Designing a minibinder for RimI

How can a small protein grip a surface where strands lie beside a helix and greasy side chains mingle with charged ones? Any polar group it buries gives up water and needs a new partner. This is the problem posed by RimI, the ribosomal protein S18 acetylase of Gammaproteobacteria.

Target sequence: MSAACLNASFSVTQELQPYFVDGRFGYNIVPVEPYQKSYEDEEGDDEADDSELFIARVDDKPAGAIELSVAWNGYTRIDNIQVDLSLRRAGVATALLHHAVDWCRARQLVGIMLETQSNNLGACKLYERFGFHLGGFDLHLCGALSSSAEIALFWYWHPET

Starting binder, 63 residues: MKKKKKKKRGELIIKYLEEGKQLLEVNRWSVEDGKKYKKKKEIEFNLESFTVLKESESVEELE

A model of the two together, with the target as the first chain:
Amino acid sequence: MSAACLNASFSVTQELQPYFVDGRFGYNIVPVEPYQKSYEDEEGDDEADDSELFIARVDDKPAGAIELSVAWNGYTRIDNIQVDLSLRRAGVATALLHHAVDWCRARQLVGIMLETQSNNLGACKLYERFGFHLGGFDLHLCGALSSSAEIALFWYWHPET
Amino acid sequence: MKKKKKKKRGELIIKYLEEGKQLLEVNRWSVEDGKKYKKKKEIEFNLESFTVLKESESVEELE
Repeated sequence: MSAACLNASFSVTQELQPYFVDGRFGYNIVPVEPYQKSYEDEEGDDEADDSELFIARVDDKPAGAIELSVAWNGYTRIDNIQVDLSLRRAGVATALLHHAVDWCRARQLVGIMLETQSNNLGACKLYERFGFHLGGFDLHLCGALSSSAEIALFWYWHPET
Repeated sequence: MKKKKKKKRGELIIKYLEEGKQLLEVNRWSVEDGKKYKKKKEIEFNLESFTVLKESESVEELE
């Protein structure tokens, strides 16, 4: 089953504005002129031996997907994570993240890292509630891709000692 | 020059249990010595707290 059957579009009415002040990351949530955001879901070239795609199902229906790899810096990288918004069931995204934790643990990796966009407030809040920390942002990484000033946000999760 | 590689695939099955619990079933398949196997990992967790409650793992030989 391919992830192409998943609905990954969402409405944007607020965005996350990150900052780094006095050695600490933080952010504000700001309103924006409403618009619809969608992601093109393509399989890219996969060069890592430990790269895997998982399709999650609820009641035999595709409900989400997660793609995991071993990054060059020793982290598990979430290359793609999607939840079918038409099936908005509690805990689908959380289940995918638990799988990422198990995947990371089985390989004794440093932790989990991912990149998301500042306009995906729902995902950012989920990552933070799950235990991810904002560990960086880039004002320019996504600047050539759209007319909006999307900010790349880098979230990190680390195992307990 | 990049080589195109087959992406590894697995299956996740999500089931909702009573009392705010969820079961995540992770299935993978392999072939060893000409025999087919299914490896299953199960993770039970609390939806509200995200706490893992149980984990188990099993292997089944397929015909």

All structures here are computed, and each effect comes from comparing modelled interfaces, not from measurement. Every step mutates the incumbent, the best binder so far.

1. Do L47Q and F50G reduce the binder's predicted affinity? No, it seems to increase, and both mutations are carried forward. Loop residue 47 moves from the target's G91 to A90. Glycine at 50 keeps a backbone hydrogen bond to target H98 but gives up the ring's packing against T94, L126, R129 and F130. These contacts do not explain the gain.

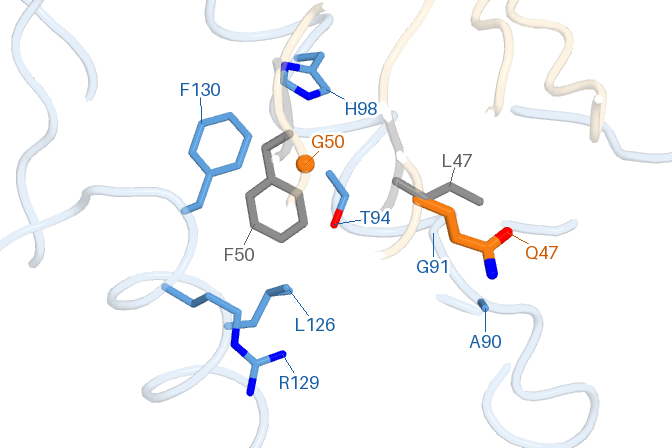
F50G and L47Q near target A90, G91, T94 and H98, with old side chains gray, new ones orange and target residues blue. Dashes in these pictures mark polar contacts in a single prediction; a bond that most other predictions lack is treated as absent in the text.

2. Do K8H, F45N and V52L damage predicted binding? They do, severely. In the binder's first strand, H8 loses lysine's contact with target E52 and its backbone bond to L53. In the third, N45 abandons the target helix at T94, A95 and H98, plausibly because a small amide cannot replace a hydrophobic ring. Binder L52 makes no lasting contact.

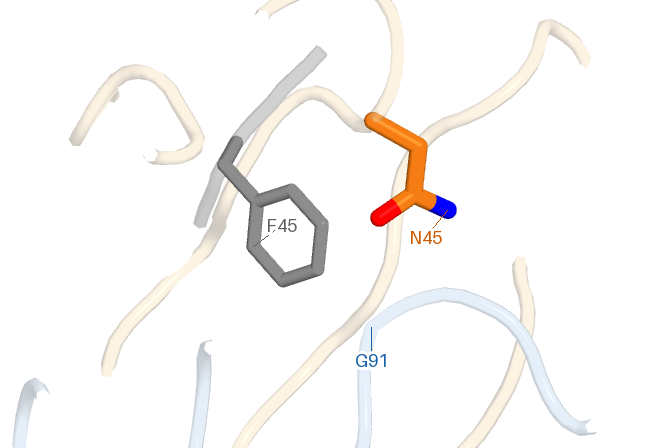
F45N near target G91, with the old binder laid onto the new pose.

3. What is the net effect of K7R, L12I and Q22V? A gain in predicted binding, giving a new incumbent. R7 keeps the salt bridge to target E67, drops the one to D46 and adds packing against L53. I12 preserves leucine's contacts with target F54, A56 and H99, and its branched side chain generally suits a strand. V22 lets go of target A90 and G91. No mutation can be credited alone.

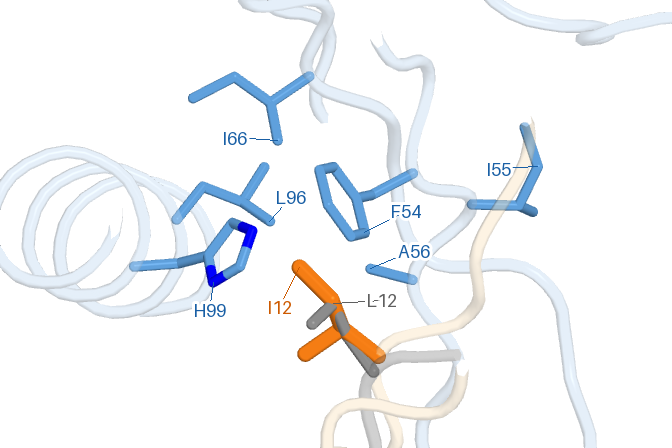
L12I among target F54, I55, A56 and H99.

4. Is the variant with K8R, I14F and V26A predicted to bind more strongly, more weakly or the same? Far more weakly, and the model cannot place it reliably. In the incumbent, I14 rests against target V58 and A95, and second-strand V26 against F54 and H99. Enlarging one hydrophobic group while shrinking another may spoil the fit.

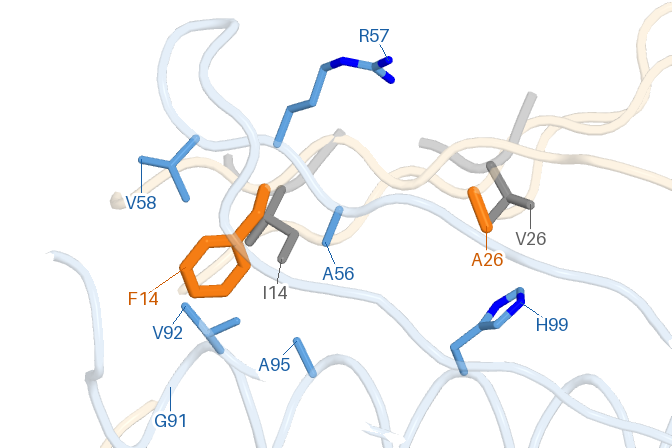
I14F and V26A with target V58, A95 and H99.

5. Do K3E, I14F and I43S push predicted affinity up or down? Sharply down. F14 keeps isoleucine's partners and also reaches target G91 and V92, but S43 only grazes D102, and binder L24 leaves H99. Position 3 stays off the interface. The ring may wedge the surfaces apart, though the smaller serine could also be responsible.

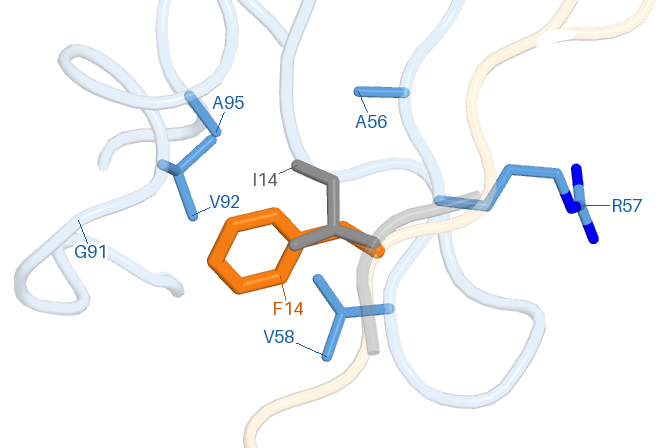
I14F beside target V58, G91, V92 and A95.

6. Do K8Q, E11S and E55S reduce predicted affinity? Yes, greatly. Q8 loses the backbone bonds to target S51 and L53, S11 loses the salt bridge to R57, and the binder shifts. S55 removes a negative charge near target D102, but any relief seems outweighed by looser strand pairing.

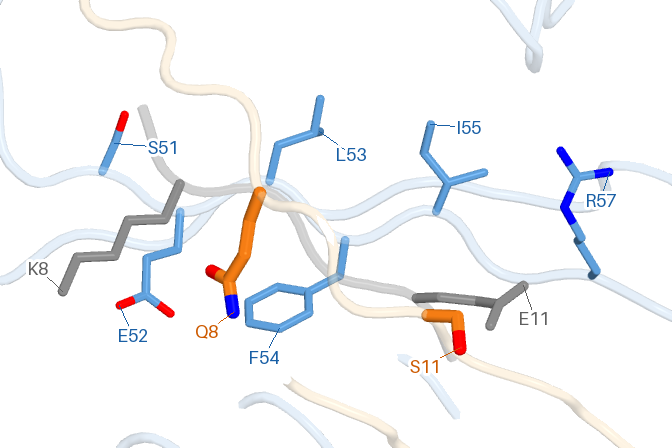
K8Q and E11S along target S51, E52, L53 and R57.

7. Do Y16F, N46Y and Q47L damage modelled binding? They don't; it improves, and this variant becomes the incumbent. F16 gives up a hydrogen bond to target A90 but extends its packing from V58 and A90 to G91 and V92. Leucine, restored at 47, now lies against target T94 and A95, with a backbone bond to H98. Y46 has no steady partner. Better hydrophobic coverage of the helix is a likely explanation.

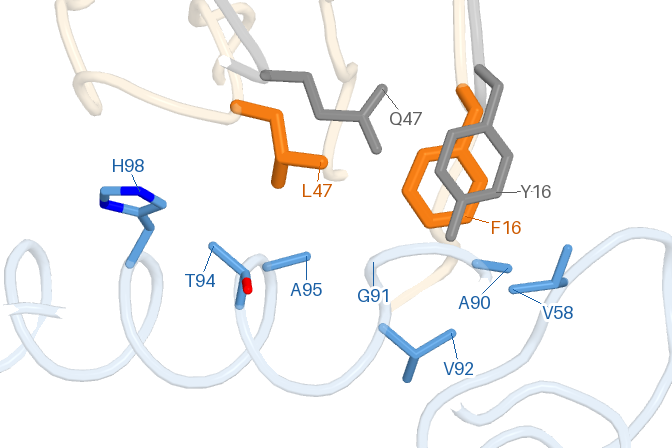
Y16F and Q47L with target V58, G91, V92, T94 and A95.

8. What is the net effect of E11D, L47E and G50N? A loss in predicted binding. The binder's D11 and E47 form salt bridges with target R57 and R89, respectively, and N50 meets T94 and H98. However, leucine's packing on T94 and A95 disappears. Exposed ion pairs compete with water and may not repay that loss.

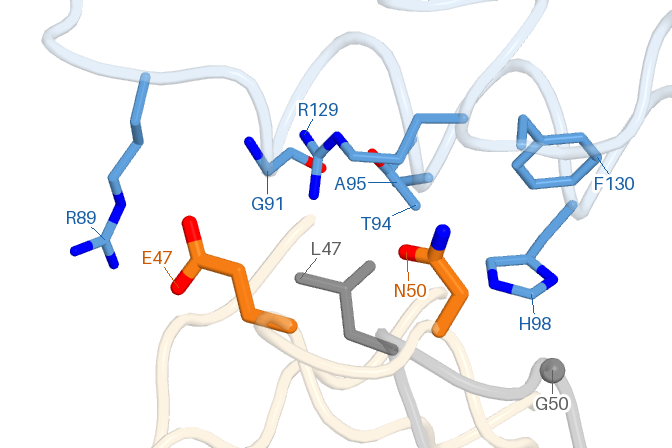
L47E and G50N near target R89, G91, T94 and H98.

9. Do K8R, R9S and I12V make a stronger, weaker or unchanged binder in the model? Essentially unchanged, so the incumbent stays. R8 keeps the backbone bond to target L53, which S9, like the arginine before it, only brushes. V12 loses target A56 but retains F54, H99 and its backbone bonds. This tolerance suggests that K8R was not the main trouble in step 4.

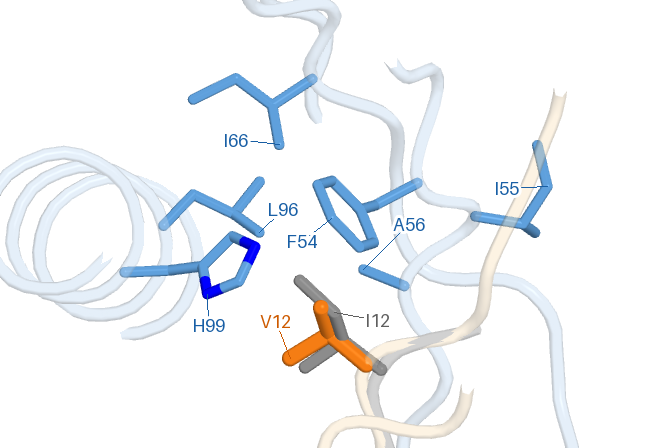
I12V among target F54, I55, A56 and H99.

10. Do E11D, I13T and R28K push predicted affinity up or down? Neither, it seems, and none is kept. Binder positions 11 and 13 touch the target only lightly before and after. K28 reproduces arginine's salt bridge to target E52 and packing on F54, as expected of another long, positive side chain.

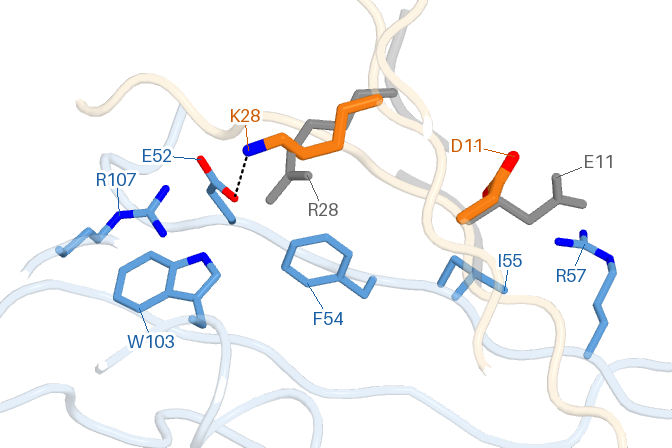
R28K and E11D with target E52, F54, R57 and R107.

11. Do R28Q, L47D and G50A reduce predicted affinity? Yes, it seems to decrease. Q28 keeps target F54 but loses the E52 salt bridge, A50 bonds to H98 through its backbone, and the binder moves. D47 trades packing on target T94 and A95 for a salt bridge to R88. The echo of step 8 suggests that an acid is a poor substitute for this leucine.

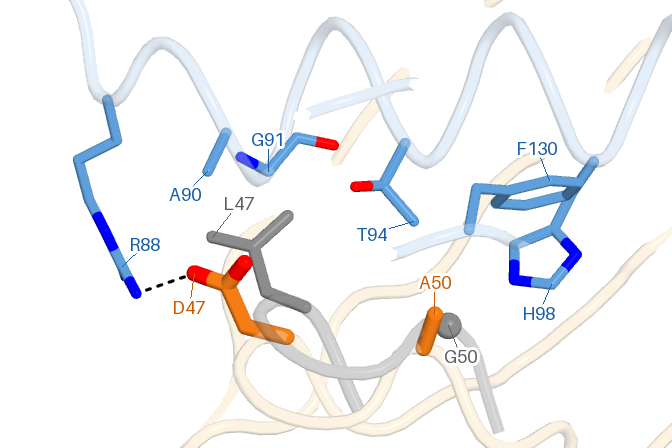
L47D and G50A near target R88, G91, T94 and H98, with the old binder laid onto the new pose.

12. Do E11H, I12W and F16N damage predicted binding? They do, badly, leaving no dependable arrangement to inspect. Binder position 11 had little contact to lose. Tryptophan may be too bulky for isoleucine's place by target F54, A56 and H99, while asparagine is a polar replacement for the ring that covered V58 and V92.

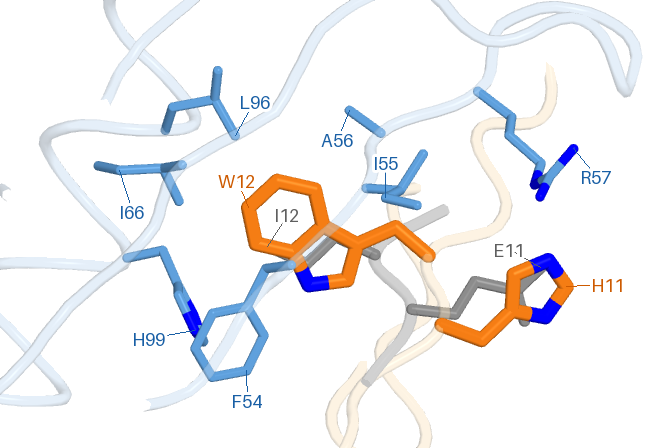
I12W and E11H with target F54, A56, R57 and H99.

13. What is the net effect of K8Y, E11M and F16A? A large loss in predicted binding. M11 gains packing against target R57, but Y8 loses the backbone bonds to S51 and L53, and A16 loses all the ring's contacts. The binder shifts, and its L47 leaves target T94 and A95. Both ends of the first strand seem to have lost their hold.

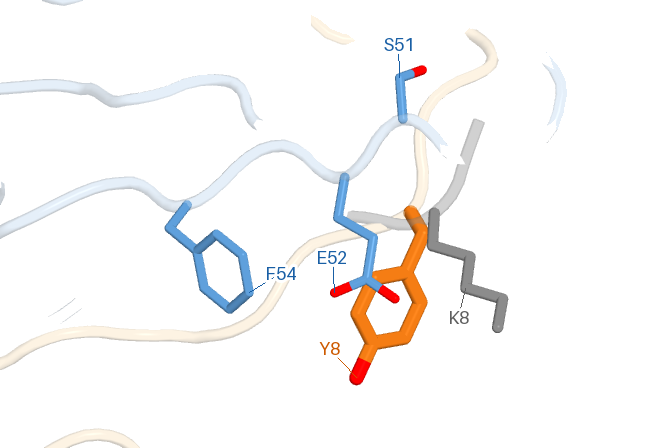
K8Y beside target S51, E52 and F54.

14. Do K5N, R9I and R28T give a stronger, weaker or unchanged binder in the model? About unchanged, and the incumbent remains. N5 releases target D49, while I9 only skims L53 and I55. T28 still packs on target F54 without the E52 salt bridge. That bridge therefore looks dispensable, which strengthens the case against L47D in step 11.

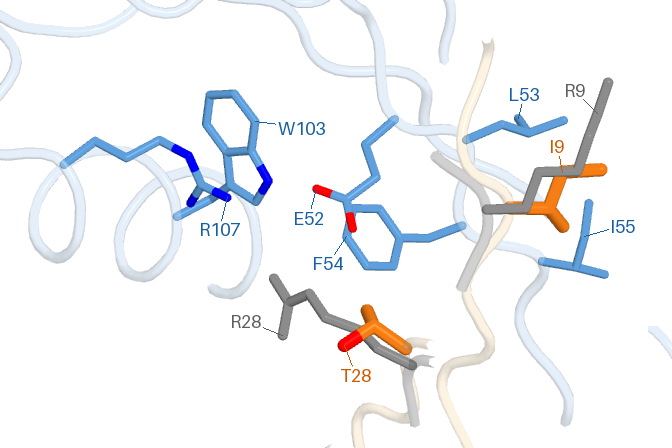
R28T and R9I with target E52, L53, F54 and I55.

15. Do I14R, R28Y and E55A push predicted affinity up or down? Far down, with no trustworthy placement of the binder. Position 28 has accepted other residues, though not yet a ring, and binder E55 offered only a like charge near target D102. The likeliest cause is arginine at 14, which puts a charge where isoleucine met the target's nonpolar V58 and A95.

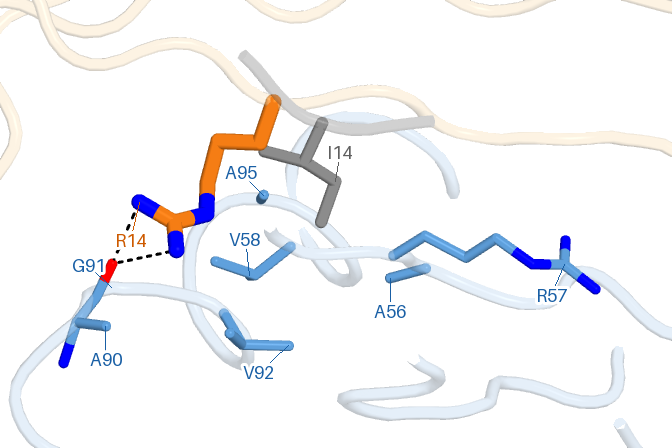
I14R near target V58, V92 and A95.

16. Do K6R, I12V and V26P reduce predicted affinity? Yes, drastically. The binder shifts, R6 loses a faint contact with target S51, and positions 12 and 26 both leave F54 and H99. Since V12 was tolerated in step 9, suspicion falls on proline, which lacks a backbone NH and can distort the binder's sheet.

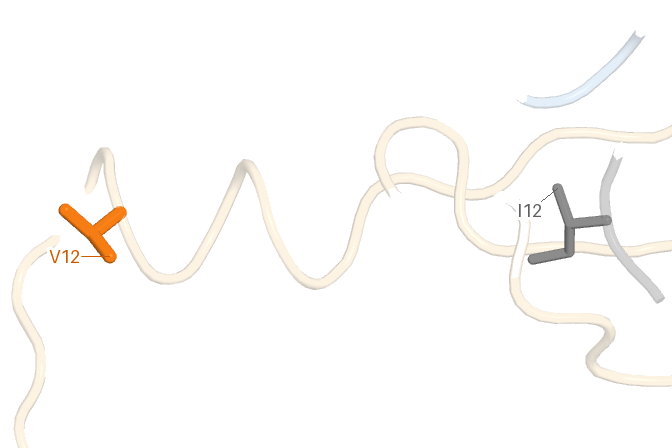
I12V, with the old binder laid onto the new pose.

The best design is the incumbent from step 7, with a confidently modelled interface and far better predicted binding than the start. It carries K7R, L12I, Y16F, Q22V, N46Y and F50G.

Final binder: MKKKKKRKRGEIIIKFLEEGKVLLEVNRWSVEDGKKYKKKKEIEFYLESGTVLKESESVEELE

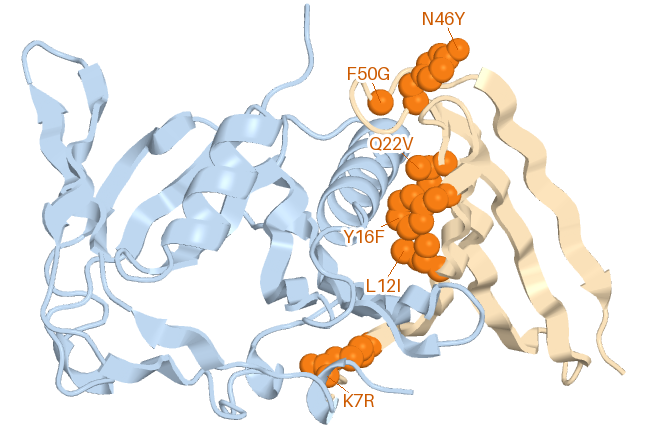
The whole final complex, with the target pale blue, the binder pale orange and side chains that differ from the start as orange spheres.

What does RimI want from a binder? Mutations came in groups, so individual roles are inferred. The predictions favor a strand whose positions 8, 10, 12 and 14 bond to the target backbone from S51 to R57, with lysine or arginine at 8. They favor compact hydrophobic residues at 12, 14 and 26, facing target F54, V58, A95 and H99, and phenylalanine at 16, covering V58 and A90 to V92. Binder I43, F45 and L47 supply nonpolar packing along the helix, while R7 and K41 pair with target E67 and D102. Binder positions 9, 13 and 28 appear more forgiving.

The predictions argue against bulky rings at 12 or 14, charge at 14, small or polar residues at 16, proline in the sheet, and trading leucine's packing at 47 for a salt bridge.